# Mutating a nanobody against a DUF6148 family protein

The target is a DUF6148 family protein from Bacillales.

Target sequence: MSNIKNELVDAQEMLKLWRDAEKNLASGRVKSYAVGSRNLTYLDLKEITERITYWENKVKKLKILASGRQIRRAKRFIPRDL

Starting nanobody, numbered sequentially along the chain: QVQLQESGGGTVQPGGSLKLSCSAAPEYASRLSNAGWFRQAPGQEREFVAGIRLISGRTYYADSVKGRFTISRDNAMNAVYLQMNSVKAEDTAVYYCAASENLNFSPSPEGWDYWGQGTQVTVSS

In silico complex, binder last:
């Protein structure tokens, strides 16, 4: 199995966790939000935004890598007009 | 500076079990992204054993320990554990707890910022 696909799933998981934290804290719905070992508050919104940016860029990079590999594999397995 | 405290080392018979623990002071726990275990036998380089992303709980294992060792966390205690089952003579080593602020996960020792002093595990009959 491709390590790139596993890395992509992992990165998407991390991105979702940080986006959920931002949504709940920034909206004012909660005063604190637990994620893993962290108990986050609105004082952490700068860090949360920085983590979202990091994981968005990583997901974007991994999607490009996965797409390139898929294009190469598809070209090898898809017959051209013979 | 983050201080990591290991415990649980000792002597165990082949096929036996042992549980290692690692904790960090609460004021530093929020900065850590990853925790893990490395080991070093005499004359060998320090090698990755197991790791965990503290936010998601996703785990990683060296091939030599897959199916035998389990890494876990206790968020309330700011602690990470290594459950060692079906131990073999080749598991004899000093085991180091490690932690990282890096957002990437790396099995290389260079990717880890903080280290415990180590705890000896000896597998012998």
């Amino acid at each position: 199995m491709s390590n790139i696909k596993n890395e992509l799933v992992d990165a998407q998981e991390m991105l979702k966790l940080w986006r959920d934290a931002e949504k709940n804290l920034a909206s004012g719905r909660v005063k604190s939000y637990a994620v893993g070992s962290r108990n986050l508050t609105y004082l952490d919104l700068k860090e949360i935004t920085e983590r979202i940016t990091y994981w968005e860029n990583k997901v974007k990079k991994l999607k490009i890598l996965a797409s390139g590999r898929q294009i190469r594999r598809a070209k090898r397995f898809i017959p051209r007009d013979l | 500076q983050v201080q990591l405290q290991e415990s649980g080392g000792g002597t165990v018979q082949p096929g036996g079990s042992l549980k290692l623990s690692c904790s960090a002071a609460p004021e530093y726990a929020s900065r850590l992204s990853n925790a893990g275990w490395f080991r070093q036998a005499p004359g060998q380089e320090r090698e990755f054993v197991a790791g965990i992303r503290l936010i998601s709980g996703r785990t990683y294992y060296a091939d030599s320990v897959k199916g035998r060792f389990t890494i876990s966390r206790d968020n309330a205690m700011n602690a990470v554990y290594l459950q060692m089952n079906s131990v073999k003579a080749e598991d004899t080593a000093v085991y180091y707890c490690a932690a990282s602020e890096n957002l990437n996960f790396s099995p290389s020792p260079e990717g880890w910022d903080y280290w415990g002093q180590g705890t000896q595990v000896t597998v012998s009959s």

All structures and outcomes here are computed predictions, with no binding measured.

## Round 1: S30->R/S33->E

S30->R/S33->E appears to improve predicted binding. In CDR1, S33 had no steady contact, whereas E33 forms a salt bridge with target R51. R30 only grazes target R38, giving up the serine's packing and backbone hydrogen bond. The new charge pair may explain the gain, though neither mutation is tested alone. Both carry forward.

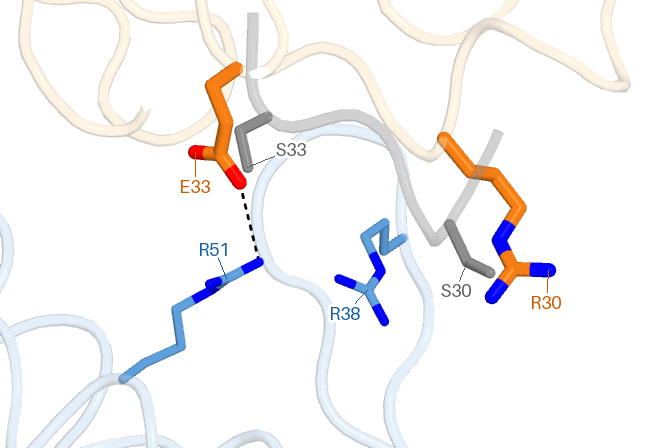
S30->R/S33->E near target R38 and R51, with old side chains gray, new ones orange and target residues blue. Each close-up shows one of several predicted models, with close polar atoms joined by dashes; the description keeps to bonds found in a majority of the models.

## Round 2: I55->L

The binder is changed by I55->L, and predicted binding strengthens. In CDR2, leucine keeps isoleucine's contacts with target M14, W18 and V35 and adds R38. Branching farther from the backbone may suit this greasy patch. Elsewhere, binder F48 and P107 meet target M1, while E33 loses its salt bridge. L55 is kept.

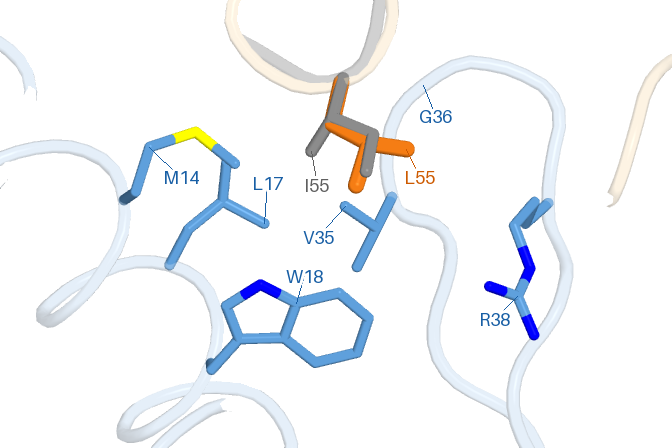
I55->L among target M14, W18, V35 and R38.

## Round 3: E33->F/N104->E

Let's talk about E33->F/N104->E. It badly hurts predicted binding, leaving no reliable pose. Beforehand, E33 only brushed target M14 and R51, while N104 in CDR3 hydrogen-bonded to target Y54 and K58. The bulky ring or the loss of the amide could be responsible. Neither is kept.

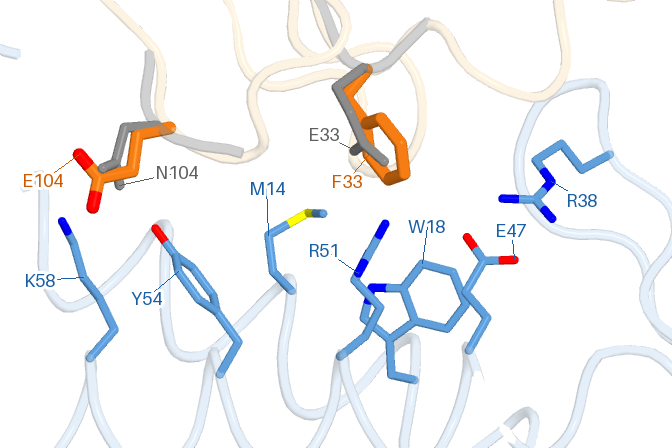
E33->F/N104->E laid onto the earlier pose, near target M14, R51, Y54 and K58.

## Round 4: S56->T/L103->R

With S56->T/L103->R, predicted binding improves. In CDR2, S56 skimmed target E13, M14 and L17; T56, a methyl group larger, packs against E13 and M14. In CDR3, L103 lay against target R51 and Y54. R103 keeps the Y54 contact and forms a salt bridge with target E50, despite R51's like charge nearby.

Binder E33 also regains its bridge to R51, while binder F48 and R53 lose some packing. Either mutation could be helping, and both join the best design so far.

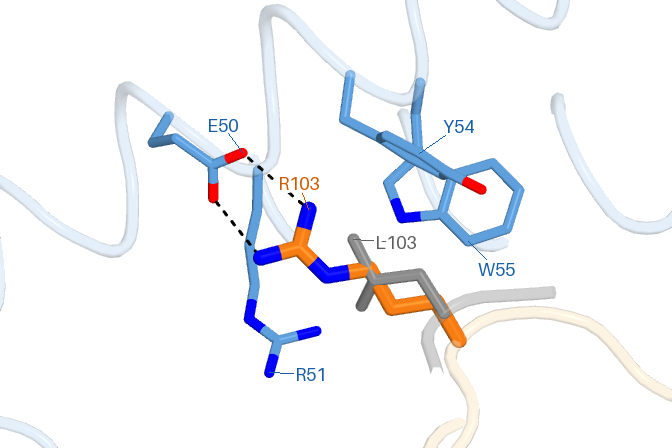
L103->R beside target E50, R51 and Y54.

## Round 5: L55->I

L55->I appears to impair predicted binding severely. Leucine covered target M14, W18 and V35, but isoleucine now rests on L17 and V35. The two are equal in size, so shape is the likely cause, as in round 2. L55 stays.

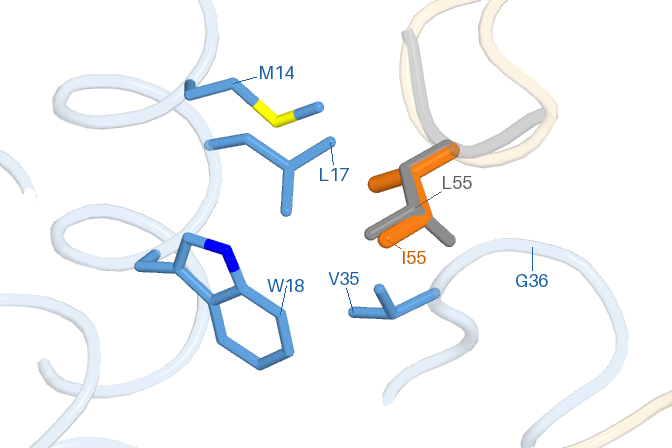
L55->I among target M14, L17, W18 and V35.

## Round 6: R58->N

The binder is changed by R58->N, and predicted binding falls sharply. In CDR2, R58 lay across target V9 and D10 and formed a salt bridge with E13. With asparagine, no dependable pose emerges, perhaps because it is too short to cover this stretch of helix. R58 stays.

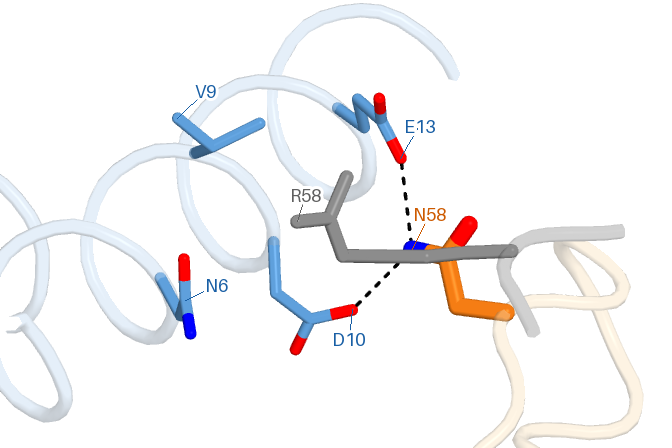
R58->N near target V9, D10 and E13.

## Round 7: R30->G/L55->I

Consider R30->G/L55->I. It greatly weakens predicted binding. R30 packed against target R38, whereas glycine scarcely reaches S37 and R38. I55 again trades target M14 and W18 for L17. Since L55->I alone causes a large drop, we learn little about glycine. Both are dropped.

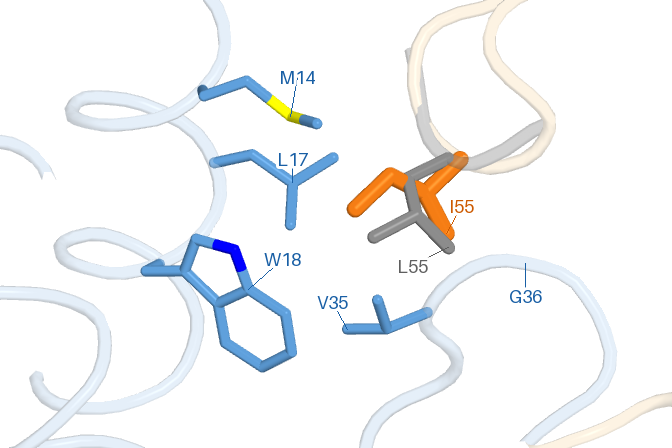
L55->I near target M14, L17, W18 and V35.

## Round 8: Y60->L

As for Y60->L, predicted binding suffers heavily. Y60 in CDR2 hydrogen-bonded to target D10, but leucine, shorter and lacking a hydroxyl, makes no lasting contact. Binder R53 gains packing on D10, apparently too little to replace that bond. Y60 stays.

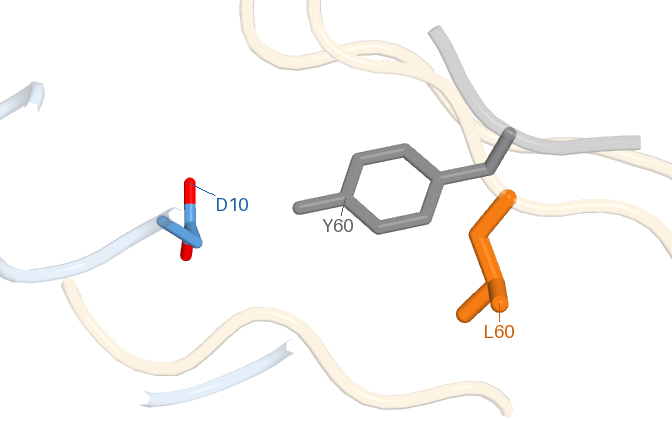
Y60->L beside target D10.

## Round 9: R58->F

R58->F appears to leave predicted binding about the same. Phenylalanine loses the salt bridge to target E13, keeps V9 and D10, and adds N6. Elsewhere, binder R53, Y60 and R103 gain packing, while L55 and N75 lose some. Together with round 6, this suggests that covering the helix matters more than charge here. The best design so far retains R58.

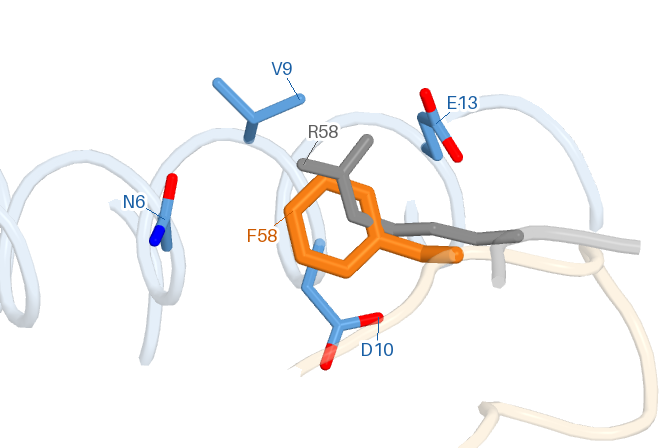
R58->F against target N6, V9, D10 and E13.

## Round 10: L54->F/L55->P

The binder is changed by L54->F/L55->P, and predicted binding weakens. Binder position 54 only grazes target G36 with either residue. P55 keeps target M14 but loses W18 and V35, and binder R30 and N75 lose their packing too. Proline's short reach and rigid backbone are plausible causes, though it is not tested alone. Neither carries forward.

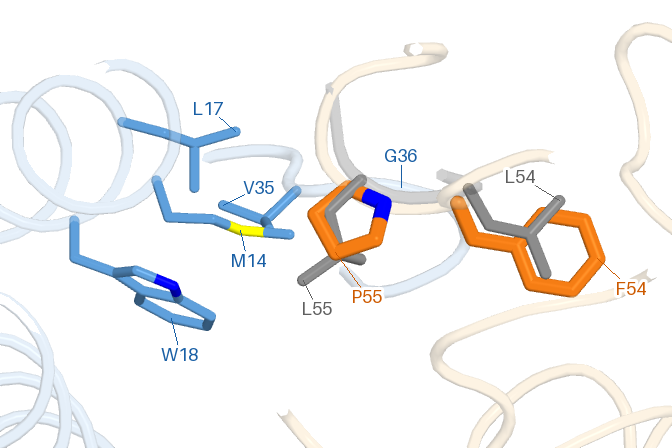
L54->F/L55->P near target M14, W18, V35 and G36.

## Round 11: R53->H/Y60->S

Next comes R53->H/Y60->S. It does great harm to predicted binding, and no trustworthy pose remains. R53 in CDR2 formed a salt bridge with target D10 and packed on M14, while Y60 hydrogen-bonded to the same D10. Both replacements are shorter and histidine is mostly neutral, so D10 probably loses two partners at once. Both are discarded.

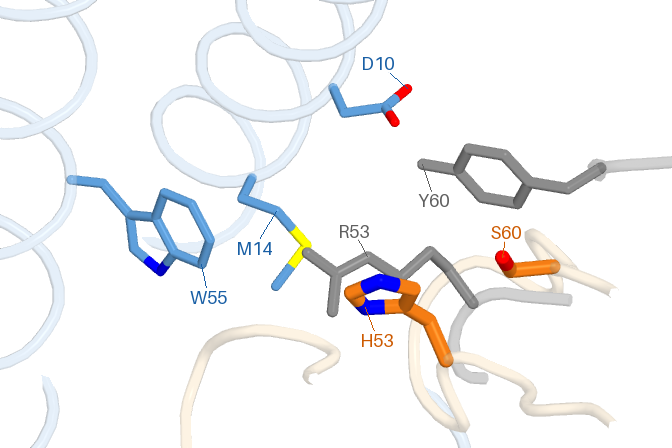
R53->H/Y60->S near target D10 and M14.

## Round 12: T56->R/R103->I

With T56->R/R103->I, predicted binding suffers greatly, and the complex cannot be modelled with confidence. Isoleucine cannot reproduce R103's salt bridge to target E50, and arginine may be too large where T56 sat against target E13 and M14. The two effects cannot be separated, and neither mutation is kept.

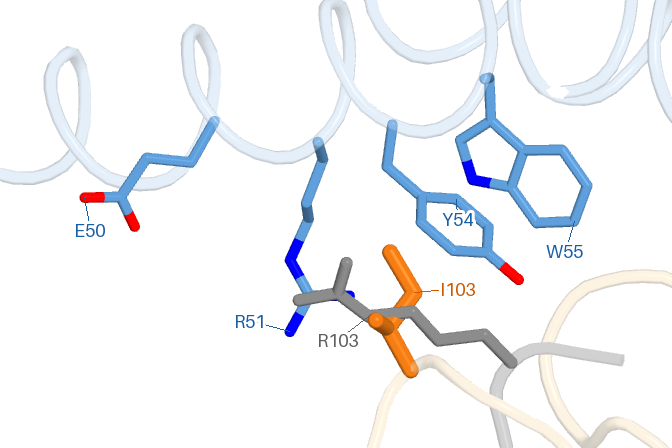
R103->I beside target E50, R51 and Y54.

## Round 13: E33->V/R103->K

E33->V/R103->K appears to impair predicted binding severely, again without a reliable pose. Valine removes the charge that paired with target R51. Lysine stays positive but lacks arginine's broad, flat tip, so it may engage target E50 and Y54 less well. Either could explain the loss, and both are dropped.

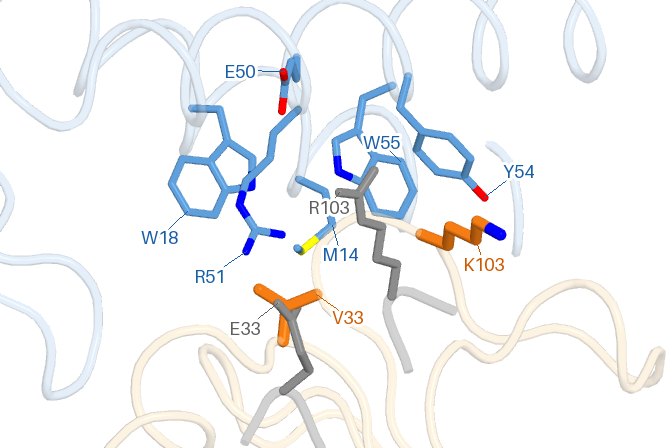
E33->V/R103->K near target E50, R51 and Y54.

## Round 14: L55->Y

The binder is changed by L55->Y, with little net effect on predicted binding. Tyrosine preserves the packing on target M14, W18 and V35, and adds packing and a hydrogen bond with R38. The patch seems to accept a ring, but the contacts do not explain why these additions bring no gain. L55 stays.

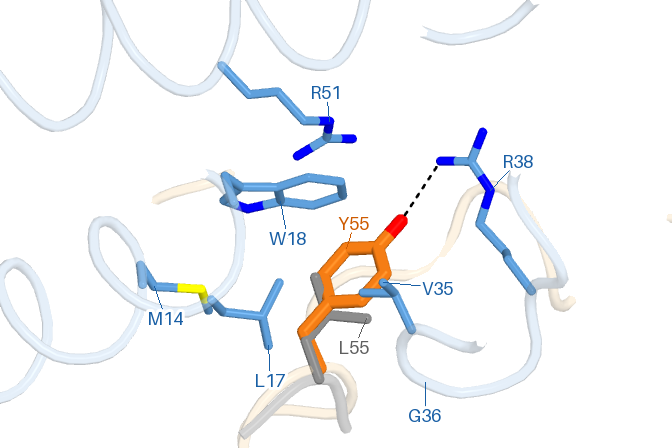
L55->Y among target M14, W18, V35 and R38.

## Round 15: N104->L

Let's talk about N104->L. It badly hurts predicted binding. Asparagine hydrogen-bonded to target Y54 and K58, whereas leucine merely leans on K58. The side chains are similar in size, so the polar amide is probably what matters. N104 stays.

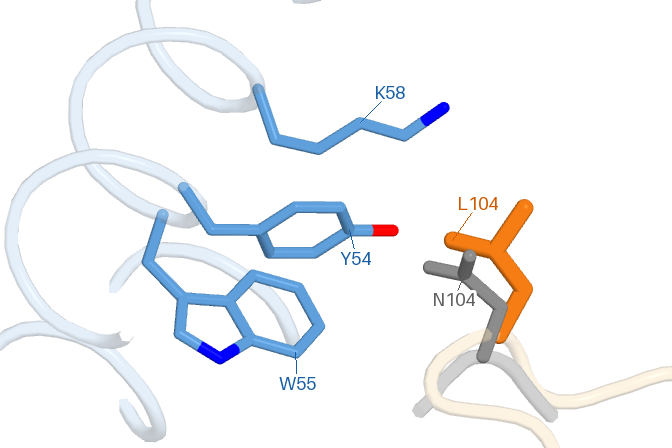
N104->L beside target Y54 and K58.

## Round 16: R30->E/E33->Y

On the matter of R30->E/E33->Y, predicted binding drops steeply, with no convincing pose. R30 had packed against target R38, and E33 had paired with R51. Glutamate might seem a natural partner for R38, but any benefit could be masked by tyrosine's bulk and the lost charge pair. Neither is kept.

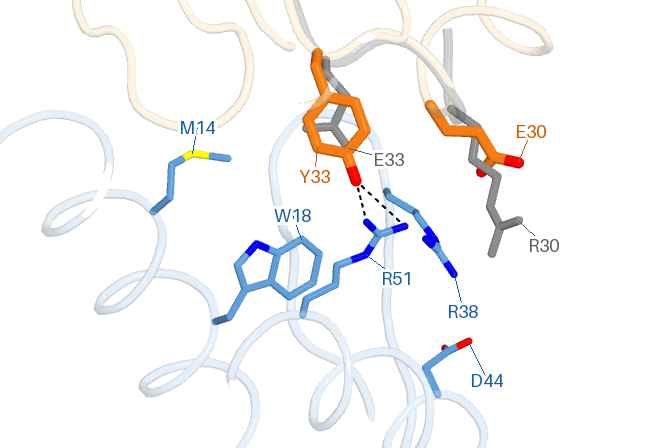
R30->E/E33->Y near target R38 and R51.

## What the target wants from a binder

The best design overall comes from round 4 and carries S30->R/S33->E/I55->L/S56->T/L103->R. It is predicted to bind far better than the start, with a confidently modelled interface.

Final sequence: QVQLQESGGGTVQPGGSLKLSCSAAPEYARRLENAGWFRQAPGQEREFVAGIRLLTGRTYYADSVKGRFTISRDNAMNAVYLQMNSVKAEDTAVYYCAASENRNFSPSPEGWDYWGQGTQVTVSS

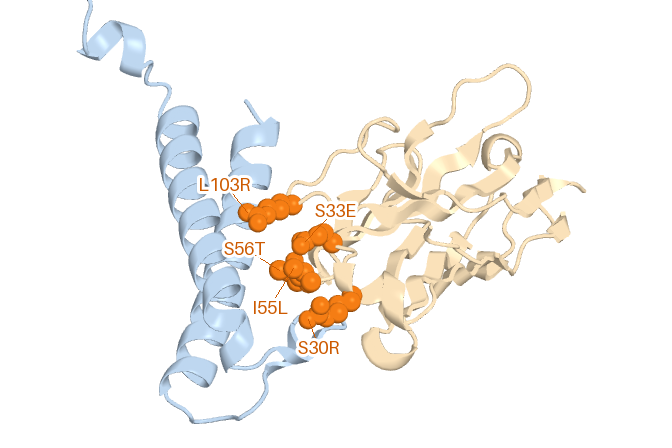
The final complex, with the target pale blue, the binder pale orange and the changed side chains as orange spheres.

In CDR2, the predictions favor leucine at position 55, covering target M14, W18 and V35, with tyrosine about as good. Position 58 seems to need a large side chain, arginine or phenylalanine, over target V9 and D10. Binder Y60 and R53 both engage target D10, while T56 packs against target E13 and M14.

In CDR3, they favor N104 for its hydrogen bonds to target Y54 and K58, and R103 opposite target E50. In CDR1, they favor E33 opposite target R51, with R30 resting on target R38. The support for binder R30, E33, R53, T56 and R103 is less direct, because each is only ever changed alongside another residue.

The predictions argue most clearly against isoleucine at binder position 55, asparagine at 58, and leucine at 60 or 104. Proline at 55 and hydrophobic or aromatic replacements for E33 also fare poorly, though only in paired mutations.